The surface this nanobody covers on its target, a DUF952 domain-containing protein from Bacteroidota, is made mostly of loops, with parts of helices and strands. A stretch of phenylalanine, valine, glycine and proline runs through it, bordered by histidines, threonines and charged residues.

Target sequence: MMLLHHIVTPEWWAKFEGLSHYESETLAQETFIHFSTPEQVEGTLNRFFVGVPRLILLHINQDLLEAELKFESAGDHGVFPHLYGKLNMSAVTQVEVIQPDTDGIWKR

Starting nanobody: QLQLVESGGGLVQAGGSLRLSCTASGSPLIMGWFRQGPGKEREFVAVINTIEDIIYYVDSVKGRFTISRDNAKNTLYLQMNSLKSEDTAVYYCAAKKTASYARYYWGKGTRVTVSS

The predicted pose of the binder on its target:
Amino acid sequence: MMLLHHIVTPEWWAKFEGLSHYESETLAQETFIHFSTPEQVEGTLNRFFVGVPRLILLHINQDLLEAELKFESAGDHGVFPHLYGKLNMSAVTQVEVIQPDTDGIWKR
Amino acid sequence: QLQLVESGGGLVQAGGSLRLSCTASGSPLIMGWFRQGPGKEREFVAVINTIEDIIYYVDSVKGRFTISRDNAKNTLYLQMNSLKSEDTAVYYCAAKKTASYARYYWGKGTRVTVSS
């Protein structure tokens, strides 16, 4: 299984419970959904999500994705998986609740 | 779209106090302070999440710095007490409109110099 991740607030995630497909908050503007490899998760959390007390970390089976997955440069931070289209819920294998350390820093 | 204007920096002796201010042109969800010392990378200092009234501080400032917000004025404050030379840095106000992959908005920074 090729494991990928997506980070989303519980409030945004709740909008898609029971639906067949998920859309990230930025999909319409950026045309893709941000994913991370397991090694990229901590860095992404600390770049975008400081000050957020709870998040959902989706576990995604890359082999089950319906939309086109591209690995693309994200400037100085390396190459990241981007999904060009909606995320089919059938590719989501786990919904994990995560929280930062007491100083607000994310560790994985 | 979201503009941030900092003020309040200056030169202060060790042990002294300063209050930084940051006025936002909108209603951000998350506001905070970061700082960049000489020869160092920008580091997190303090943040407030306005929906859950949650405040975080980096360990090195706990008990000395207090972050607060005046929602009516869209103004973020950082009260800095018991200042140390290692607090010398350019302090940046930062904000996000949502907790998402969108980037932070940044102010231009205000310089704080703590002399011993």
């Amino acid at each position: 299984m090729m494991l990928l991740h997506h980070i989303v607030t519980p409030e945004w995630w709740a909008k898609f419970e029971g639906l067949s497909h998920y859309e990230s908050e930025t999909l319409a503007q950026e045309t893709f959904i941000h994913f991370s490899t397991p090694e990229q998760v901590e860095g992404t959390l600390n770049r975008f999500f400081v000050g957020v007390p709870r998040l959902i970390l989706l576990h995604i089976n890359q082999d089950l994705l319906e939309a086109e997955l591209k690995f693309e440069s994200a400037g100085d931070h390396g190459v990241f998986p981007h999904l060009y289209g909606k995320l089919n819920m059938s590719a989501v294998t786990q919904v994990e609740v995560i929280q930062p350390d007491t100083d607000g820093i994310w560790k994985r | 779209q979201l503009q941030l204007v900092e003020s309040g920096g200056g030169l202060v002796q060790a042990g002294g106090s300063l209050r930084l201010s940051c006025t936002a042109s909108g209603s951000p969800l998350i506001m905070g302070w970061f700082r960049q010392g000489p020869g160092k990378e920008r580091e997190f200092v303090a943040v407030i999440n306005t929906i859950e009234d949650i405040i975080y501080y980096v360990d090195s400032v706990k008990g000395r710095f207090t972050i607060s917000r005046d929602n009516a004025k869209n103004t973020l404050y950082l009260q800095m007490n018991s200042l140390k030379s290692e607090d010398t840095a350019v302090y940046y106000c930062a904000a996000k409109k949502t907790a998402s992959y969108a980037r932070y908005y940044w102010g231009k920074g205000t310089r704080v110099t703590v002399s011993s």

All structures and binding effects described here are computed, and none has been measured. Residues are numbered sequentially along each chain, without an antibody numbering scheme. Each round mutates the parent sequence, meaning the best binder so far.

## Round 1: positions 54 and 103

Q: What happens with valine in place of Ile54, in CDR2, and glutamate in place of Arg103, in CDR3?

A: The variant ranks better and becomes the parent sequence. The smaller valine still rests on target Pro53. Arg103 only grazes target Phe48, and the glutamate has no stable partner at this stage, so the contacts leave the gain unexplained.

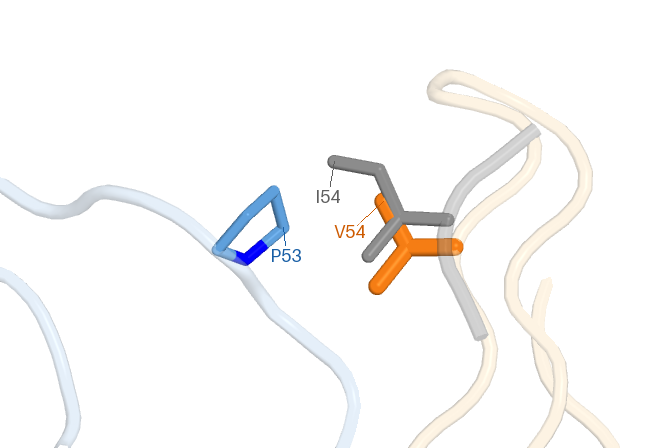
Valine (orange) in place of Ile54 (gray), beside target Pro53 (blue). The close-ups each come from a single predicted structure, whose polar contacts are dashed; some don't hold up in repeat predictions, and the text doesn't count them.

## Round 2: positions 99 and 101

Q: How does CDR3 take tyrosine in place of Ala99 and glutamine in place of Tyr101?

A: The design ranks lower. Tyr99 keeps target Val52 and adds Thr9. Gln101 still meets target His34, Thr44, Phe48 and Phe49, but loses His6 and Ile7, including a hydrogen bond to the Ile7 backbone. That shorter reach probably outweighs the added contact.

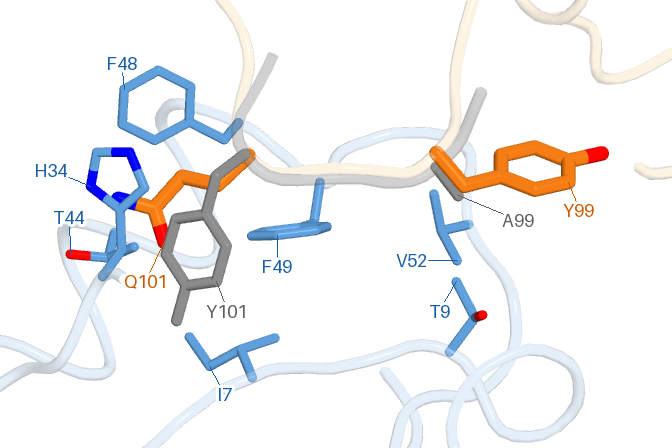
Tyrosine at 99 and glutamine at 101, with target Ile7, Thr9, His34 and Phe49.

## Round 3: position 56

Q: What about glutamine in place of Tyr56, at the edge of CDR2?

A: This mutation is predicted to impair binding. The tyrosine lies across target Gly51, Thr102, Asp103 and Gly104. Glutamine keeps Gly104 and hydrogen-bonds to the Gly51 backbone, apparently a poor exchange for a broad ring spanning two loops.

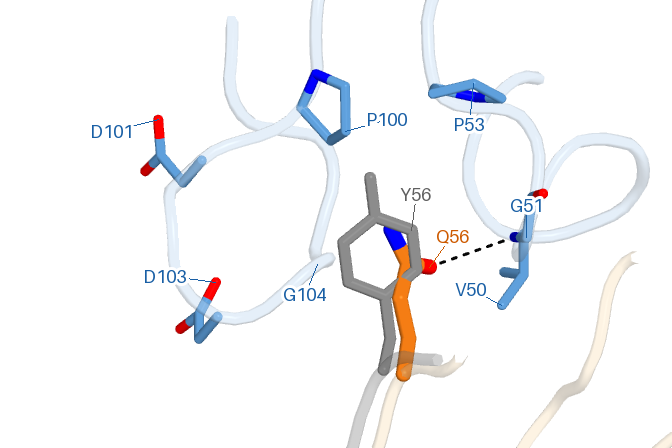
Glutamine in place of Tyr56, near target Gly51, Asp103 and Gly104.

## Round 4: positions 50 and 102

Q: What follows from leucine in place of Thr50 and glycine in place of Ala102?

A: The ranking hardly moves, and the parent sequence stays. Neither side chain at 50, in CDR2, engages the target, and Ala102 only brushes target Thr26 and Phe48. Glycine retains the faint Phe48 contact. Elsewhere, some packing on target Glu25, Pro53 and Thr102 disappears at no evident cost.

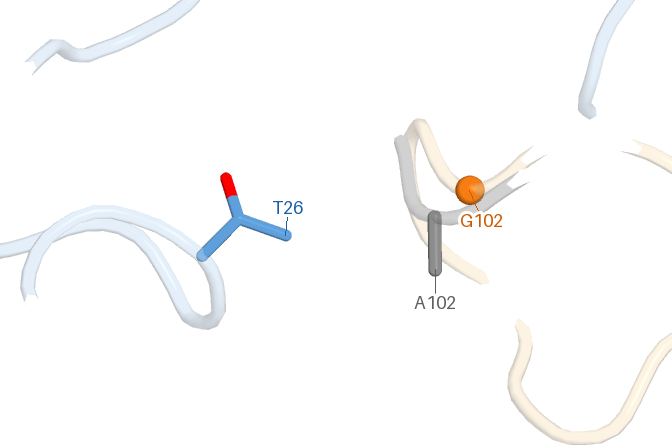
Glycine in place of Ala102, beside target Thr26.

## Round 5: positions 101 and 104

Q: How does the design fare with arginine in place of Tyr101 and glutamate in place of Tyr104?

A: It ranks far worse, and no reliable complex is predicted. In the parent sequence, Tyr101 fills the pocket between target Ile7, His34 and Phe49, while Tyr104 leans on target Phe48. Charges probably suit these largely nonpolar surroundings badly, though the two effects cannot be separated.

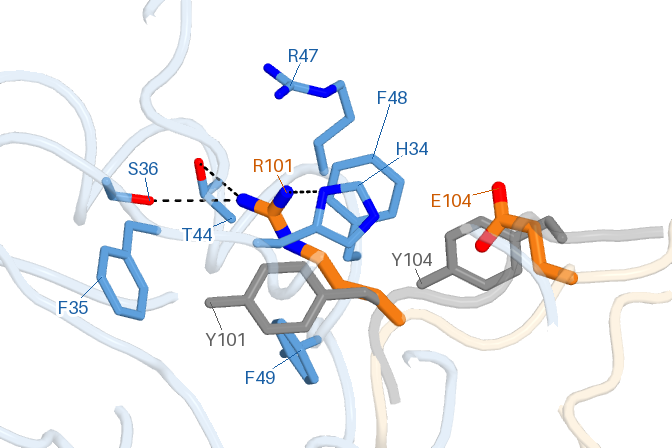
Arginine at 101 and glutamate at 104, with target His34, Arg47, Phe48 and Phe49.

## Round 6: positions 49 and 104

Q: Where does a variant rank with threonine in place of Asn49 and leucine in place of Tyr104?

A: Far lower. Asn49, in CDR2, hydrogen-bonds to the backbone of target Gly51, which the shorter threonine scarcely reaches. Leu104 gives up the ring's contact with target Phe48 and only skims Arg47. Either loss could matter, and a salt bridge gained between binder Glu52 and target Arg54 does not compensate.

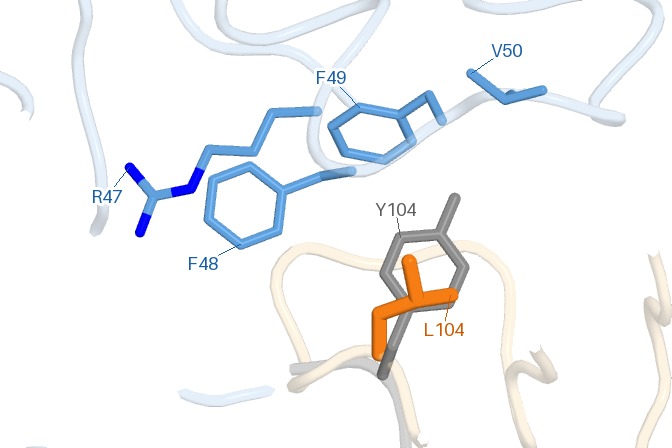
Leucine in place of Tyr104, near target Arg47, Phe48 and Val50.

## Round 7: positions 52 and 100

Q: What comes of aspartate in place of Glu52 and glycine in place of Ser100?

A: Predicted binding is greatly impaired. Both residues shrink, with position 52 leaving target Pro53 and position 100 nearly leaving target Glu25. Binder Asn49 and Tyr56 also lose their hold on target Gly51, suggesting that the disturbance spreads through the CDR2 region.

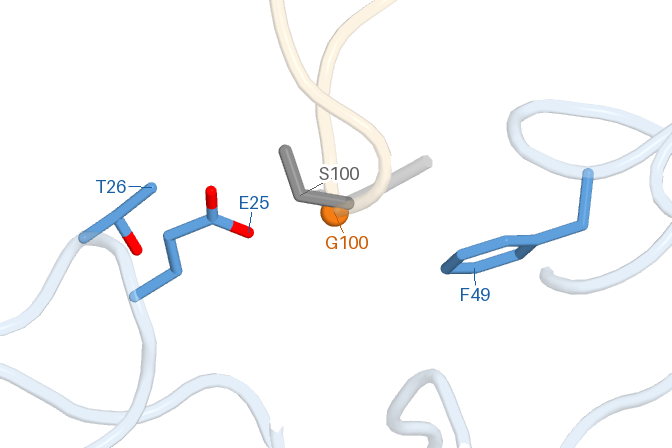
Glycine in place of Ser100, with target Glu25, Thr26 and Phe49.

## Round 8: positions 30 and 100

Q: What is the effect of leucine in place of Ile30, in CDR1, and methionine in place of Ser100?

A: The pair ranks far worse, leaving the binder's placement uncertain. Ile30 lightly touches target Val50, Gly51 and Val52, and Ser100 sits against target Glu25. Methionine may be too long for that space, although leucine's different branching could contribute.

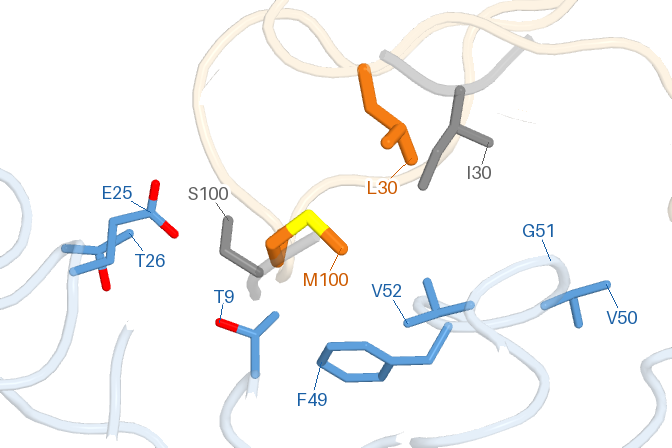
Leucine at 30 and methionine at 100, near target Glu25, Phe49 and Gly51.

## Round 9: position 98

Q: How does valine in place of Thr98, in CDR3, compare?

A: It ranks about level and is not kept. Valine has a methyl where threonine has a hydroxyl, so the hydrogen bond to target Glu25 goes, along with most of the packing there. That bond seems to be worth little, perhaps because water can replace it.

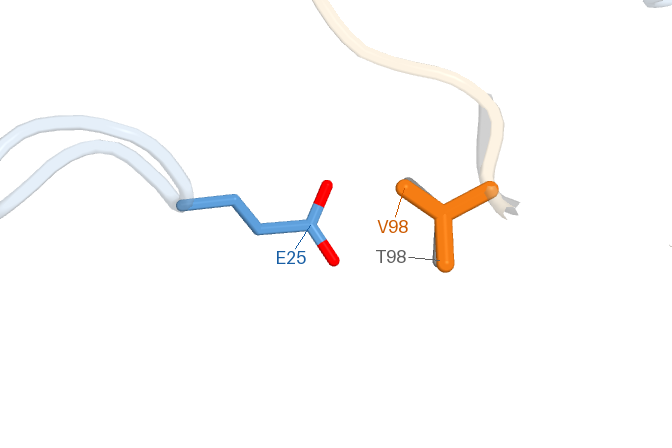
Valine in place of Thr98, beside target Glu25.

## Round 10: positions 100 and 104

Q: What results from methionine in place of Ser100 with leucine in place of Tyr104?

A: The design ranks far lower, without a dependable bound structure. The replaced residues lie against target Glu25 and Phe48, respectively. Each mutation has now accompanied a large drop with two different partners, which casts suspicion on both without isolating either.

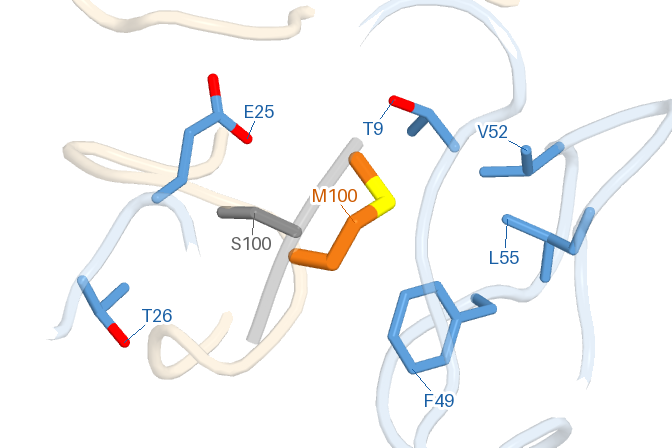
Methionine in place of Ser100, with target Thr9, Glu25, Thr26 and Phe49.

## Round 11: positions 29 and 54

Q: What happens with tyrosine in place of Leu29 and isoleucine in place of Val54?

A: Predicted binding is essentially unchanged, so the parent sequence stands. Leu29, in CDR1, makes no lasting contact, and tyrosine only just reaches target Val52 and Pro53. Either branched side chain at 54 covers target Pro53, so the extra carbon appears unimportant.

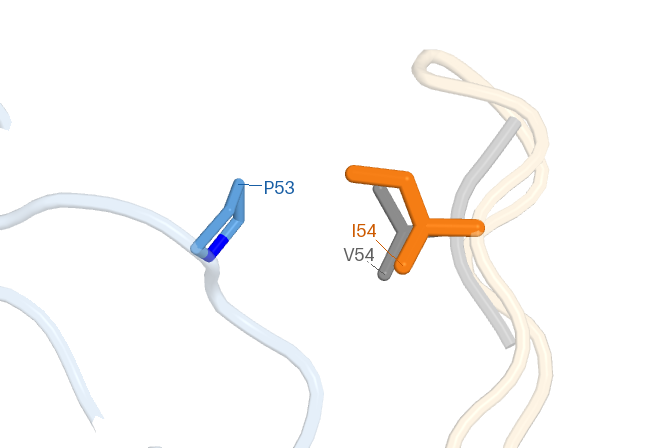
Isoleucine in place of Val54, beside target Pro53.

## Round 12: position 104

Q: Where does phenylalanine in place of Tyr104 rank?

A: It ranks higher and joins the parent sequence. Without its hydroxyl, the ring shifts its packing from target Phe48 to Val50. Binder Ile30 also settles onto target Gly51, while binder Ser100 loosens from target Glu25. A wholly nonpolar ring plausibly matches this hydrophobic patch better.

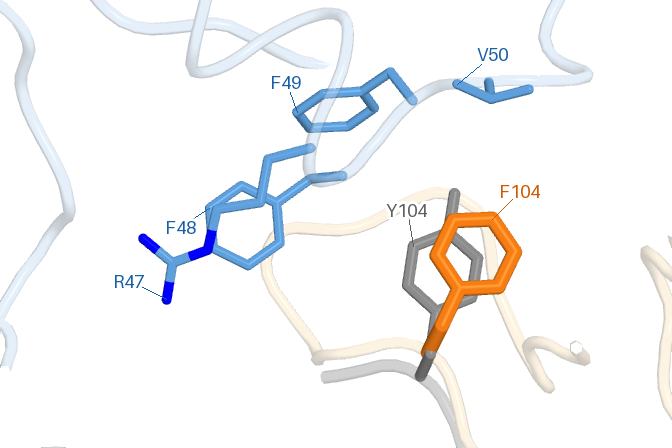
Phenylalanine in place of Tyr104, near target Phe48 and Val50.

## Round 13: positions 29 and 50

Q: What about isoleucine in place of Leu29 and leucine in place of Thr50?

A: Together they are predicted to improve binding, and both are carried forward. Neither position holds a steady contact before or after, and binder Phe44 and Ala99 lose packing on target Ile105 and Val52, respectively. The contacts do not explain the gain; an effect on loop shape is one possibility.

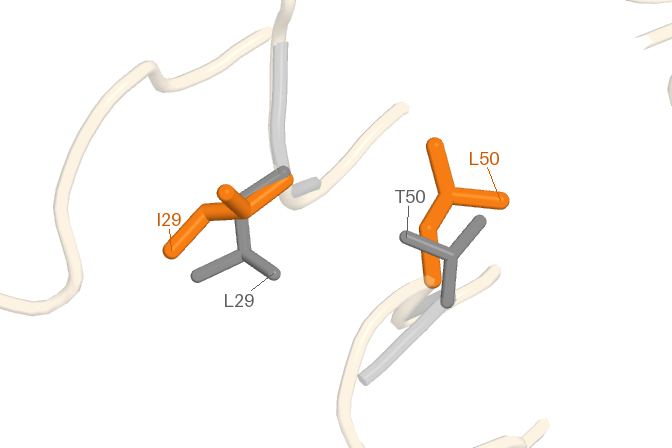
Isoleucine at 29 and leucine at 50, with no target residue near enough to draw.

## Round 14: positions 100 and 103

Q: How does CDR3 respond to asparagine in place of Ser100 and valine in place of Glu103?

A: The variant ranks worse. Asparagine hydrogen-bonds to target Glu25, which serine now only grazes. However, Glu103 forms a salt bridge with target Arg47 in this parent sequence, and valine preserves only its packing on target Phe48. Losing the charge pair is a likely cause.

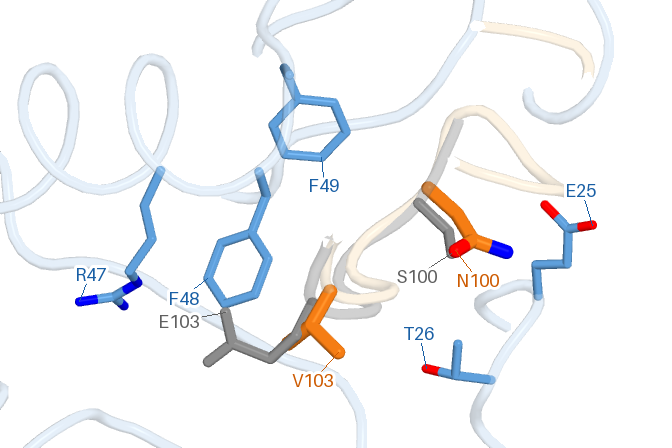
Asparagine at 100 and valine at 103, with target Glu25, Arg47 and Phe48.

## Round 15: position 101

Q: What does glutamine in place of Tyr101 do alone?

A: It ranks far worse, and the binder cannot be placed with confidence. Tyrosine contacts target His6, Ile7, His34, Thr44, Phe48 and Phe49 and hydrogen-bonds to the Ile7 backbone. This single mutation supports reading the drop in round 2 as the loss of that ring and its hydroxyl.

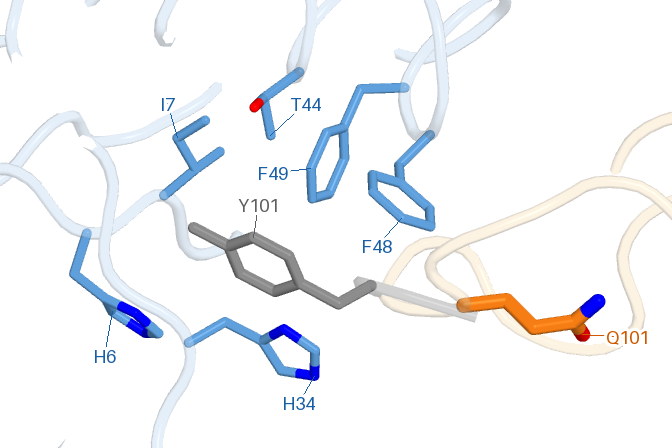
Glutamine in place of Tyr101, overlaid on the earlier design's pose among target His6, Ile7, His34 and Phe49.

## Round 16: positions 30 and 96

Q: What follows from arginine in place of Ile30 and phenylalanine in place of Lys96?

A: The ranking falls steeply, and no trustworthy complex emerges. Ile30 rests on target Gly51, where a long charged side chain may fit poorly. Lys96, in CDR3, donates a hydrogen bond to the backbone of target Phe48, which a phenyl ring cannot do. Either mutation could be responsible.

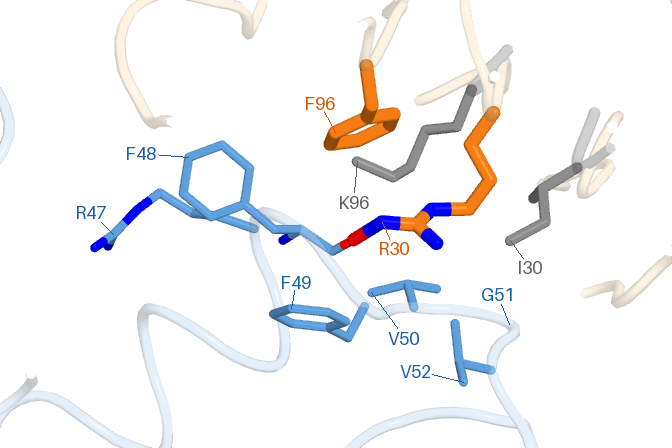
Arginine at 30 and phenylalanine at 96, near target Phe48, Val50 and Gly51.

## Round 17: positions 30 and 47

Q: How do tyrosine in place of Ile30 and histidine in place of Val47, just before CDR2, fare?

A: They rank far lower. Position 30 moves from target Gly51 to Val52. His47 hydrogen-bonds to the backbone of target Gly51 but gives up Val50, and binder Asn49 loses its own bond to that backbone. The larger rings probably crowd a closely fitted loop.

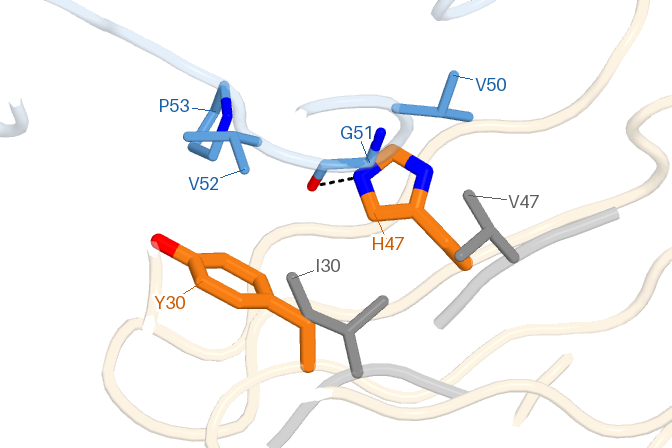
Tyrosine at 30 and histidine at 47, along target Val50 to Pro53.

## Round 18: positions 101 and 102

Q: What comes of histidine in place of Tyr101 and isoleucine in place of Ala102?

A: The pair is predicted to impair binding. Histidine keeps target His34, Phe48 and Phe49 but loses His6, Thr44 and Ile7, backbone bond included. Ile102, like alanine, hardly meets the target, so the smaller ring at 101 is the likelier cause.

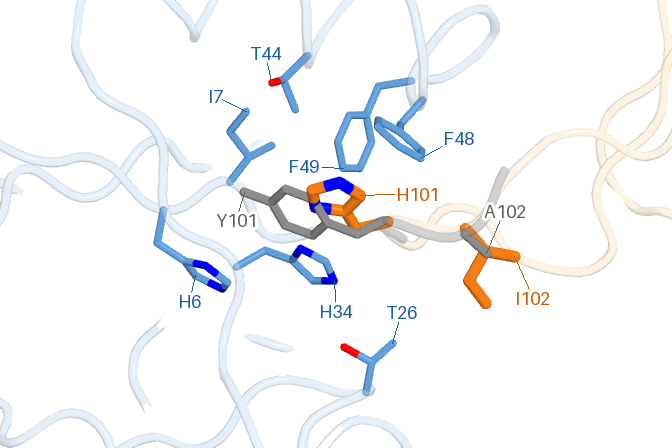
Histidine at 101 and isoleucine at 102, with target Ile7, Thr26, His34 and Phe48.

## Round 19: positions 56 and 99

Q: What is the effect of lysine in place of Tyr56 and tryptophan in place of Ala99?

A: This design ranks far worse, with no convincing bound arrangement. Lysine removes the ring covering target Gly51, Pro100 and Thr102 through Gly104. Tryptophan adds bulk where alanine already skirts target Thr9, Glu25, Phe49 and Val52. Lost packing and crowding may both contribute.

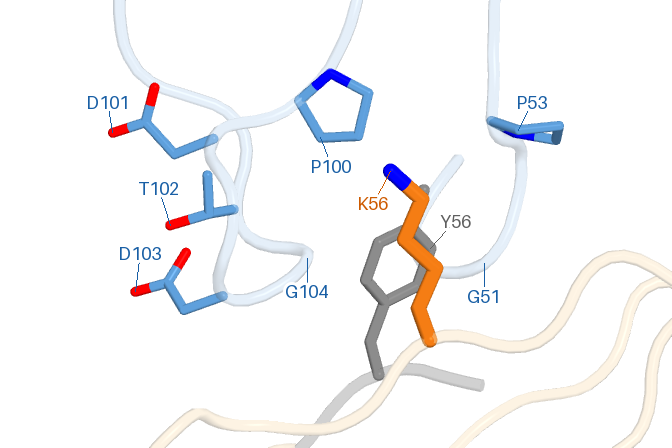
Lysine in place of Tyr56, near target Gly51 and Pro100 to Gly104.

## What the target wants

The best design comes from round 13 and ranks far better than the start, with a confidently predicted interface. It carries the new residues Ile29, Leu50, Val54, Glu103 and Phe104.

Final nanobody: QLQLVESGGGLVQAGGSLRLSCTASGSPIIMGWFRQGPGKEREFVAVINLIEDVIYYVDSVKGRFTISRDNAKNTLYLQMNSLKSEDTAVYYCAAKKTASYAEFYWGKGTRVTVSS

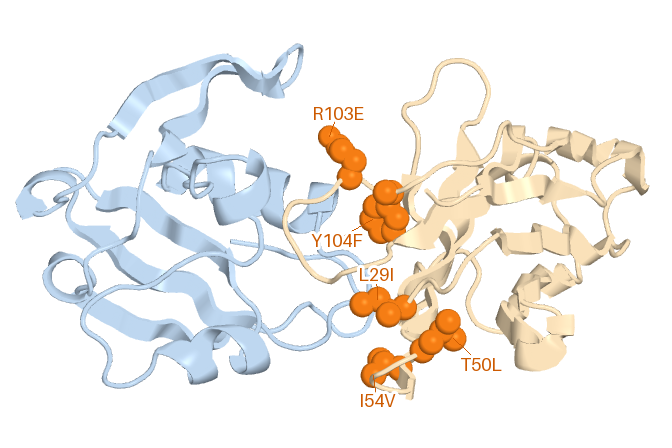
The final complex, with the target pale blue, the binder pale orange and side chains that differ from the start as orange spheres.

The predictions favor two tyrosine anchors on the binder. Tyr101 fills the pocket by target His34 and Phe49 and reaches the Ile7 backbone, while Tyr56 spans target Gly51 and the loop around Asp103. Between them, the target stretch from Phe48 to Pro53 is best matched by compact nonpolar side chains at binder positions 30, 47 and 54, and by phenylalanine at 104. Binder Asn49 and Lys96 hydrogen-bond to that stretch's backbone and Glu103 pairs with target Arg47, though evidence for these three comes only from paired mutations.

Binder position 98 tolerates valine, and the favored pair of Ile29 and Leu50 acts without steady target contact. The predictions argue against replacing either anchor, giving up the ring at 104, or adding bulk at 30, 47 or 100. They also give no support to trading established packing for a new hydrogen bond.